Biochemist: The target is ketohydroxyglutarate aldolase from Cyanobacteriota, or possibly one domain of it: MDKVKVNITIDDAHLEQIDQVTEALKSAGLEVEQTLSTLGIVTGSIASDKLSSLSEVAGVDSVESDKPIQLSPPDSDVQ

The starting binder is a nanobody: QVQLQESGGGLVQAGGSLRLSCAASGRTFSIVNMGWYRQAPGKEREFVATIGRSGIAIYADSVKGRFTISRDNAKNTVYLQMNSLKPEDTAVYYCAAKEIISEYGGYIKVRGDYWGQGTQVTVSS

How does it sit?

Structural biologist: Every structure and binding outcome here comes from computation, not experiment. Numbering is sequential along each chain. The binder's CDR2 covers target H14, Q17, Q20, V21 and A24, and joins CDR1 in contacting target E56 and A58. CDR3 pairs backbone to backbone with the target strand from D61 to S65.

Biochemist: The first candidate is I58L+Y104V. Binder I58 lies against target H14, Q17, Q20 and V21, while binder Y104 has no consistent partner. What happens?

Structural biologist: It ranks worse, so the start remains the running best. Leucine trades target H14 and Q17 for A58, and binder T50 and R53 lose hydrogen bonds. Its different branching may unsettle CDR2, though Y104V could contribute.

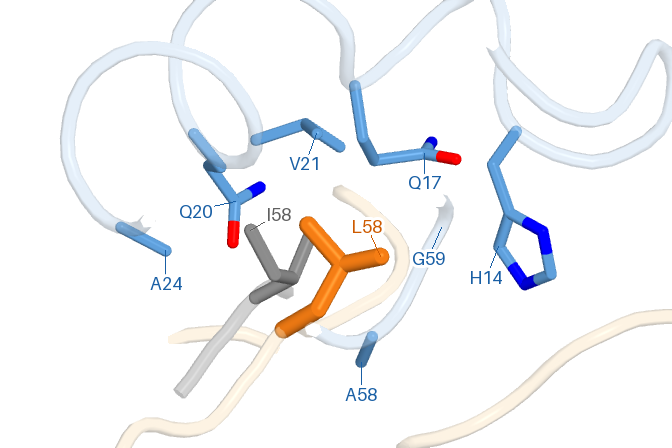
I58L near target H14, Q17, Q20 and V21, with the old side chain gray, the new one orange and target residues blue. Each close-up shows one of several predicted models, with close polar atoms joined by dashes; a bond that most other predictions lack is treated as absent in the text.

Biochemist: What about R53K+I108T? Binder R53 has a salt bridge and backbone hydrogen bond with target E56. Binder I108 touches target S55, V63, I69 and L71.

Structural biologist: Computed binding goes up, and both mutations carry forward. Lysine keeps only packing against target E56, and threonine only the existing backbone bond to target V63. These sparser contacts don't explain the gain, and neither mutation can be credited alone.

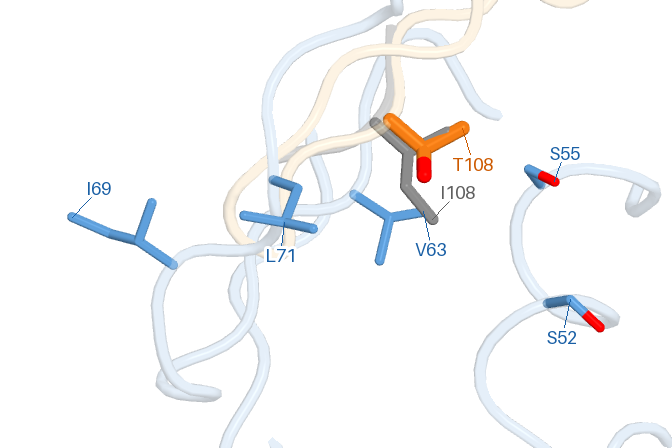
I108T near target S55, V63, I69 and L71.

Biochemist: And K109Y, where the lysine forms a salt bridge with target D61?

Structural biologist: That ranks worse. Tyrosine only grazes target D61, S62 and V63, and binder T50 stops packing against target H14. Losing the positive charge opposite the aspartate is the likely cost.

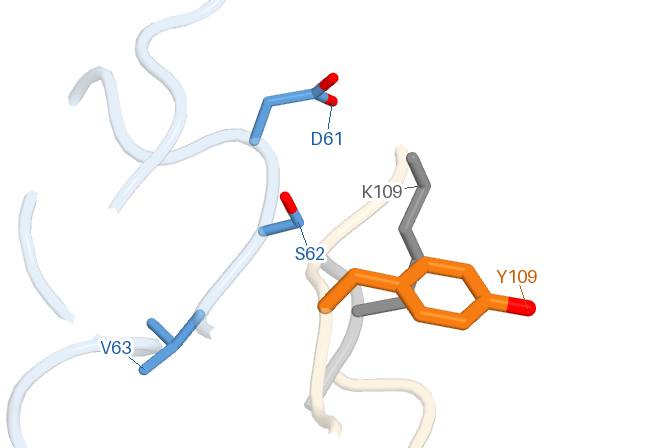
K109Y beside target D61, S62 and V63.

Biochemist: Binder T108 pairs its backbone with target V63. How does T108E fare?

Structural biologist: It is predicted to be severely damaging. Glutamate hydrogen-bonds to target S55, but that backbone pairing disappears, as does binder K109's salt bridge. Accommodating the carboxylate may pull CDR3 out of alignment.

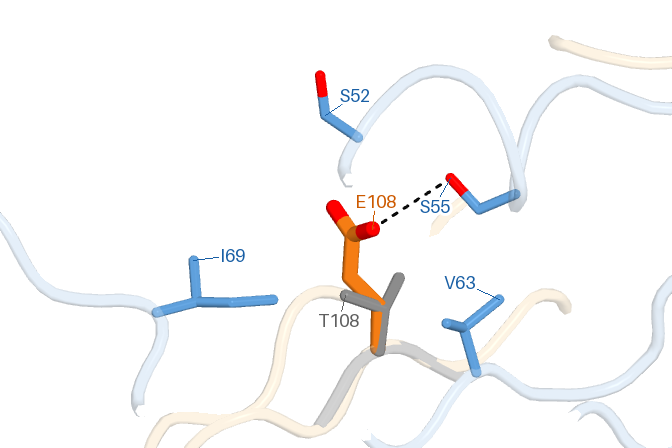
T108E near target S55, V63 and I69.

Biochemist: In the running best, binder Y104 rests on target L71. What does Y104F do?

Structural biologist: It ranks about the same and isn't kept. Phenylalanine finds no lasting contact, suggesting that neither the hydroxyl nor that packing matters much.

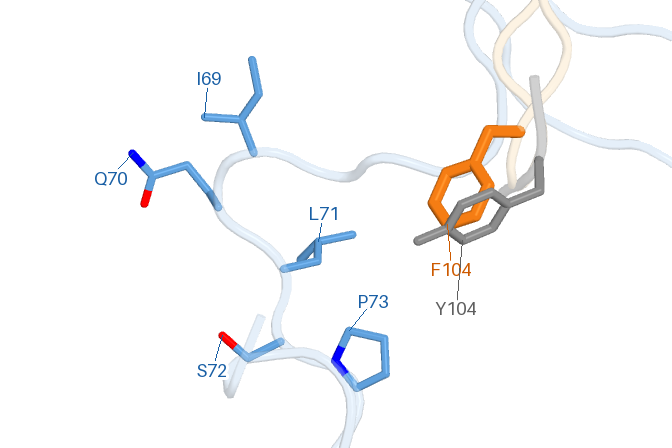
Y104F near target I69, Q70 and L71.

Biochemist: How about A57P+R111S? Binder A57 brushes target Q20, and binder R111 has no regular contact.

Structural biologist: The pair is predicted to be advantageous and joins the running best. Both positions stay peripheral, but binder S54 gains a backbone hydrogen bond to target E56. Proline might steady CDR2, though its effect can't be separated from removing the arginine.

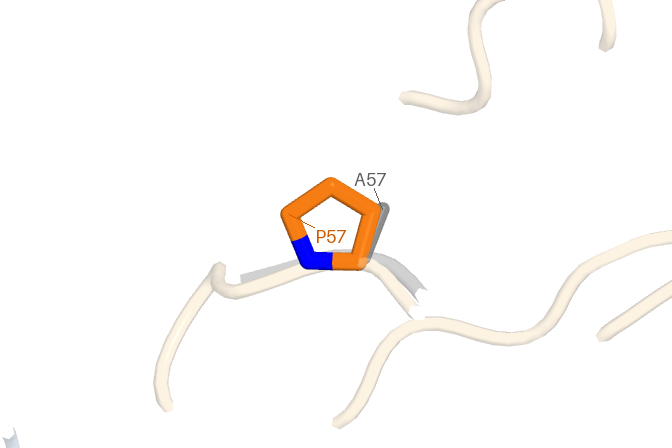
A57P, with no target residue close enough to be drawn.

Biochemist: Binder I56 sits against target A24. What comes of I56F?

Structural biologist: It ranks far worse, and no reliable binding arrangement emerges. The ring may be too bulky for this spot on the target helix.

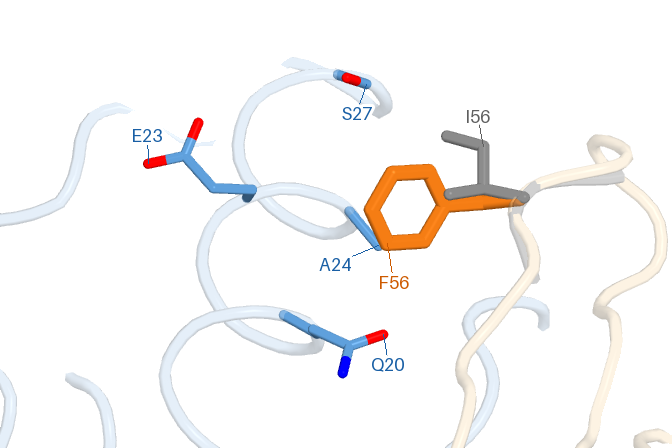
I56F overlaid on the earlier design's pose, near target Q20, A24 and S27.

Biochemist: Binder T50 hydrogen-bonds to target H14 and packs against both it and A58. What about T50S?

Structural biologist: This ranks better and becomes the running best. Serine keeps the hydrogen bond without the packing, and binder V32 eases off target E56. The hydroxyl seems to be the useful part, though why dropping the methyl helps is unclear.

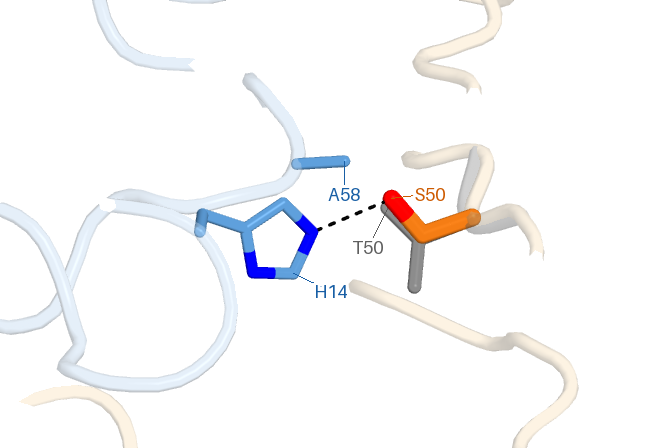
T50S beside target H14 and A58.

Biochemist: And N33L+G52D? Binder N33 contacts target A58, while binder G52 skims target E56 and A58.

Structural biologist: Computed binding goes down sharply. Leucine still meets target A58 and aspartate reaches target V57. However, binder K53 and S54 lose the backbone bonds that both make to target E56 in the running best. A side chain replacing glycine may displace the loop, although N33L could share the blame.

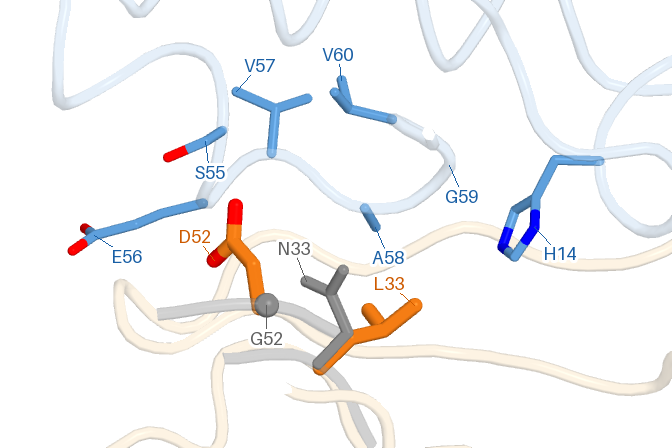
N33L+G52D near target E56, V57 and A58.

Biochemist: G52K+P57Y changes the same glycine, plus the proline that lightly touches target Q20. The result?

Structural biologist: It ranks far worse, with no dependable placement on the target. Crowding by lysine or losing proline's restraint could be responsible.

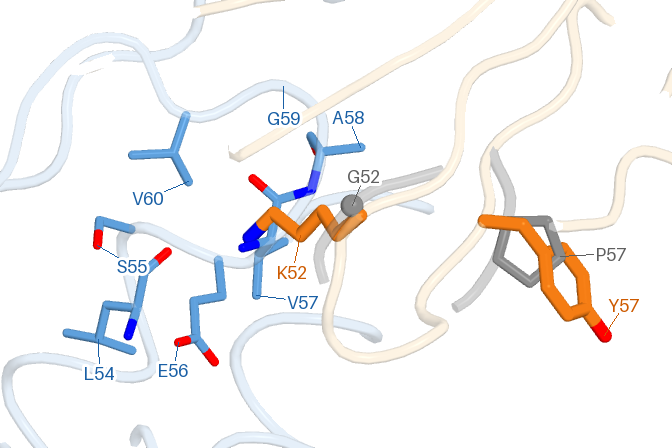
G52K+P57Y overlaid on the earlier design's pose, near target E56, V57 and A58.

Biochemist: What of G52E+Y59L, changing that glycine and a tyrosine whose backbone bonds to target Q20?

Structural biologist: It is predicted to be tolerated, ranking about level, and isn't adopted. Leucine keeps the backbone bond and glutamate meets target V57. Binder K53 and S54 lose their bonds to target E56, but new packing by binder V32, I58 and I100 may compensate. So glycine doesn't appear indispensable.

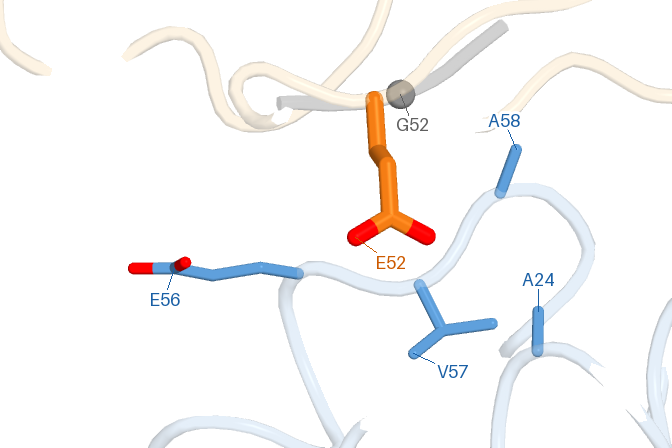
G52E near target E56, V57 and A58.

Biochemist: Y59Q+K98Y replaces the same tyrosine, plus a lysine now just reaching target D11. How does it rank?

Structural biologist: Far worse, and the binder's position becomes uncertain. Since a candidate with leucine at binder position 59 holds level, tyrosine itself seems optional. Glutamine's polarity or the new ring at 98 may be the problem.

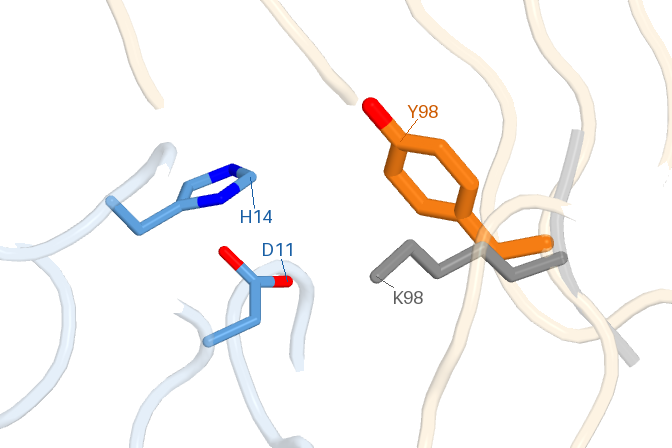
K98Y overlaid on the earlier design's pose, near target D11 and H14.

Biochemist: Binder V32 has marginal contact with target S55 and E56. What does V32I change?

Structural biologist: Computed binding is essentially unchanged, so valine stays. Isoleucine packs against both residues, but extra hydrocarbon on this polar patch apparently earns little.

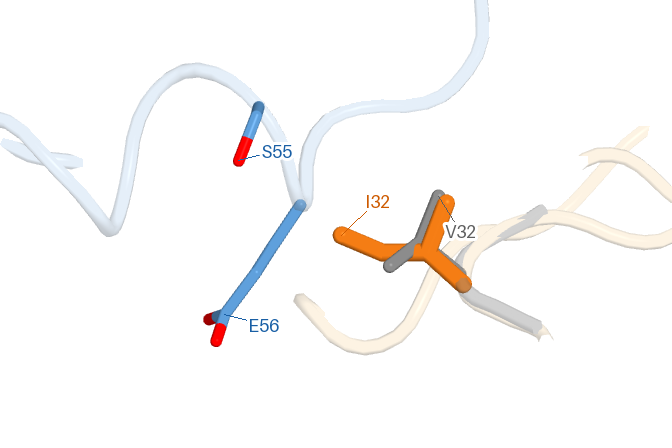
V32I beside target S55 and E56.

Biochemist: Binder S50 hydrogen-bonds to target H14, and binder K53 has packing and a backbone bond with target E56. What about S50L+K53N?

Structural biologist: The prediction is that it's very damaging, with no trustworthy complex to inspect. Leucine removes the hydroxyl and adds bulk, a plausible cause, though K53N isn't excluded.

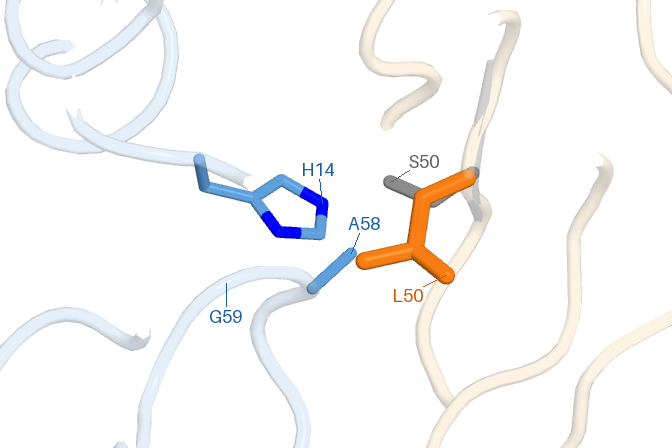
S50L overlaid on the earlier design's pose, near target H14, A58 and G59.

Biochemist: And S50R+S54R? Besides that serine at target H14, it changes binder S54, which bonds to target E56 and leans on V57.

Structural biologist: Computed binding drops steeply, and no convincing pose forms. Two long, charged side chains may not fit where the serines do; either could be at fault.

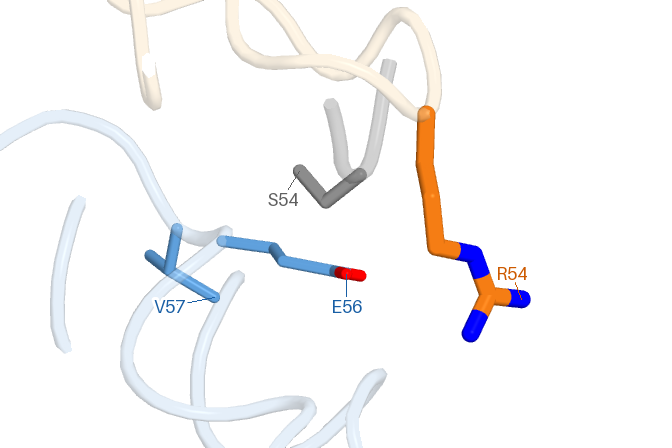
S54R overlaid on the earlier design's pose, near target E56 and V57.

Biochemist: How does I58L+Y107N do? Binder I58 still touches target H14, Q17, Q20 and V21, and binder Y107 lies across target S62 and E64.

Structural biologist: It ranks worse. Leucine exchanges target Q17 for A58, and asparagine bonds to the backbone of target S65. Binder G106 loses its own bond there, and binder K98 replaces K109 in the salt bridge to target D61. Both I58L candidates fall back, which hints that isoleucine fits better, but neither isolates it.

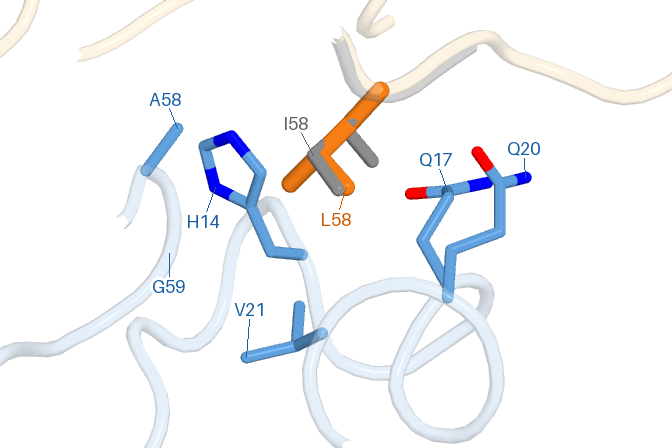
I58L near target H14, Q17, Q20, V21 and A58.

Biochemist: What happens with T108Y, at the threonine whose backbone pairs with target V63?

Structural biologist: Computed binding goes down. Tyrosine keeps the pairing, packs against target L51, S55, V63 and I69, and bonds to the backbones of L51 and S55. Yet binder S54 and K109 lose packing, so fitting the ring may cost more elsewhere than it gains.

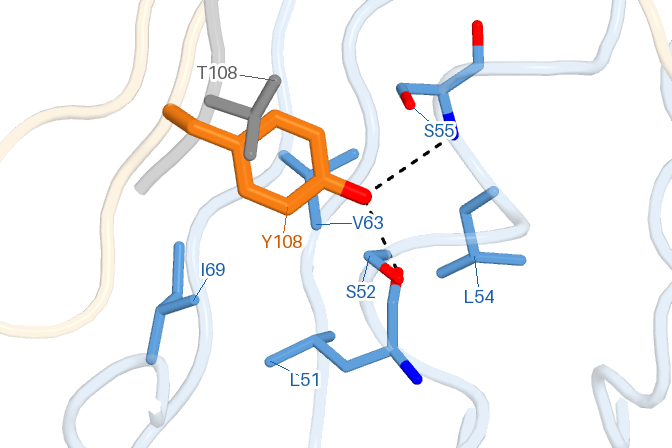
T108Y among target L51, S55, V63 and I69.

Biochemist: And T108H, at that same threonine opposite target V63?

Structural biologist: That ranks far worse. Histidine touches target V63 without the backbone bond, while binder Y107 and K109 lose packing against target S62 and D61, respectively. The ring probably disturbs the strand pairing.

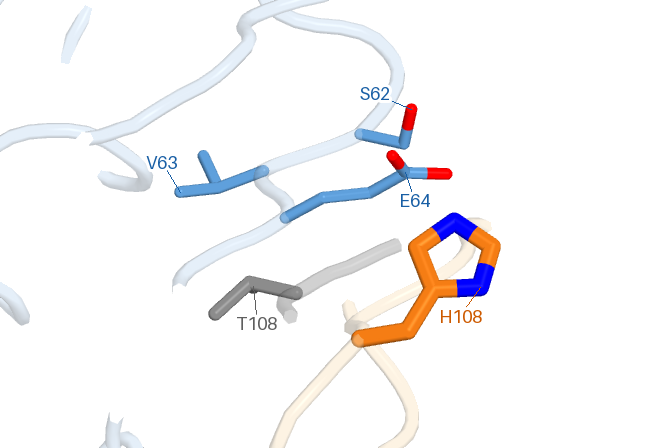
T108H with the old binder overlaid on the new pose, near target S62, V63 and E64.

Biochemist: What does I56V do, where isoleucine rests on target A24?

Structural biologist: It is predicted to be highly damaging, leaving the pose unresolved. With both smaller valine and larger phenylalanine faring badly, this site seems to need a close match in size and shape.

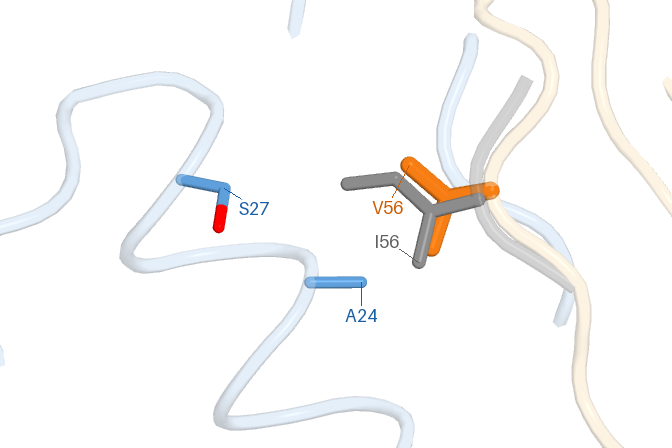
I56V overlaid on the earlier design's pose, near target A24 and S27.

Biochemist: Which design is best overall?

Structural biologist: The one carrying T50S+R53K+A57P+I108T+R111S, which ranks far better than the start and has a confidently predicted interface: QVQLQESGGGLVQAGGSLRLSCAASGRTFSIVNMGWYRQAPGKEREFVASIGKSGIPIYADSVKGRFTISRDNAKNTVYLQMNSLKPEDTAVYYCAAKEIISEYGGYTKVSGDYWGQGTQVTVSS

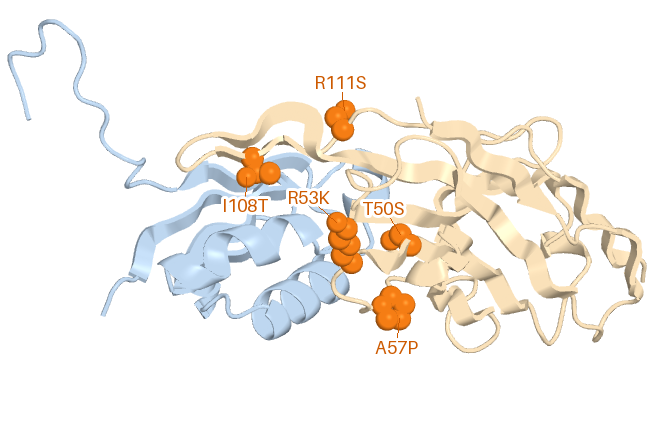
The whole final complex, with the target pale blue, the binder pale orange and side chains that differ from the start as orange spheres.

Biochemist: So what does this target want from a binder?

Structural biologist: In CDR2, the predictions favor isoleucine at 56 against target A24, and probably at 58 against target H14, Q17, Q20 and V21. They also favor a small hydroxyl side chain at binder position 50 for target H14. Binder K53 and S54 hold target E56 through their backbones, as binder Y59 does target Q20.

In CDR3, they favor backbone pairing of binder G106, T108 and V110 with target S65, V63 and D61. Compact threonine suits position 108, with binder Y107 lying over the strand and a positive K109 facing target D61.

They argue against resizing binder I56, removing the charge at 109, or putting glutamate or a ring at 108. Bulky residues at 50 also look risky, though that evidence comes from paired mutations. Preserving the close fit and backbone pairing appears to matter more than adding contacts.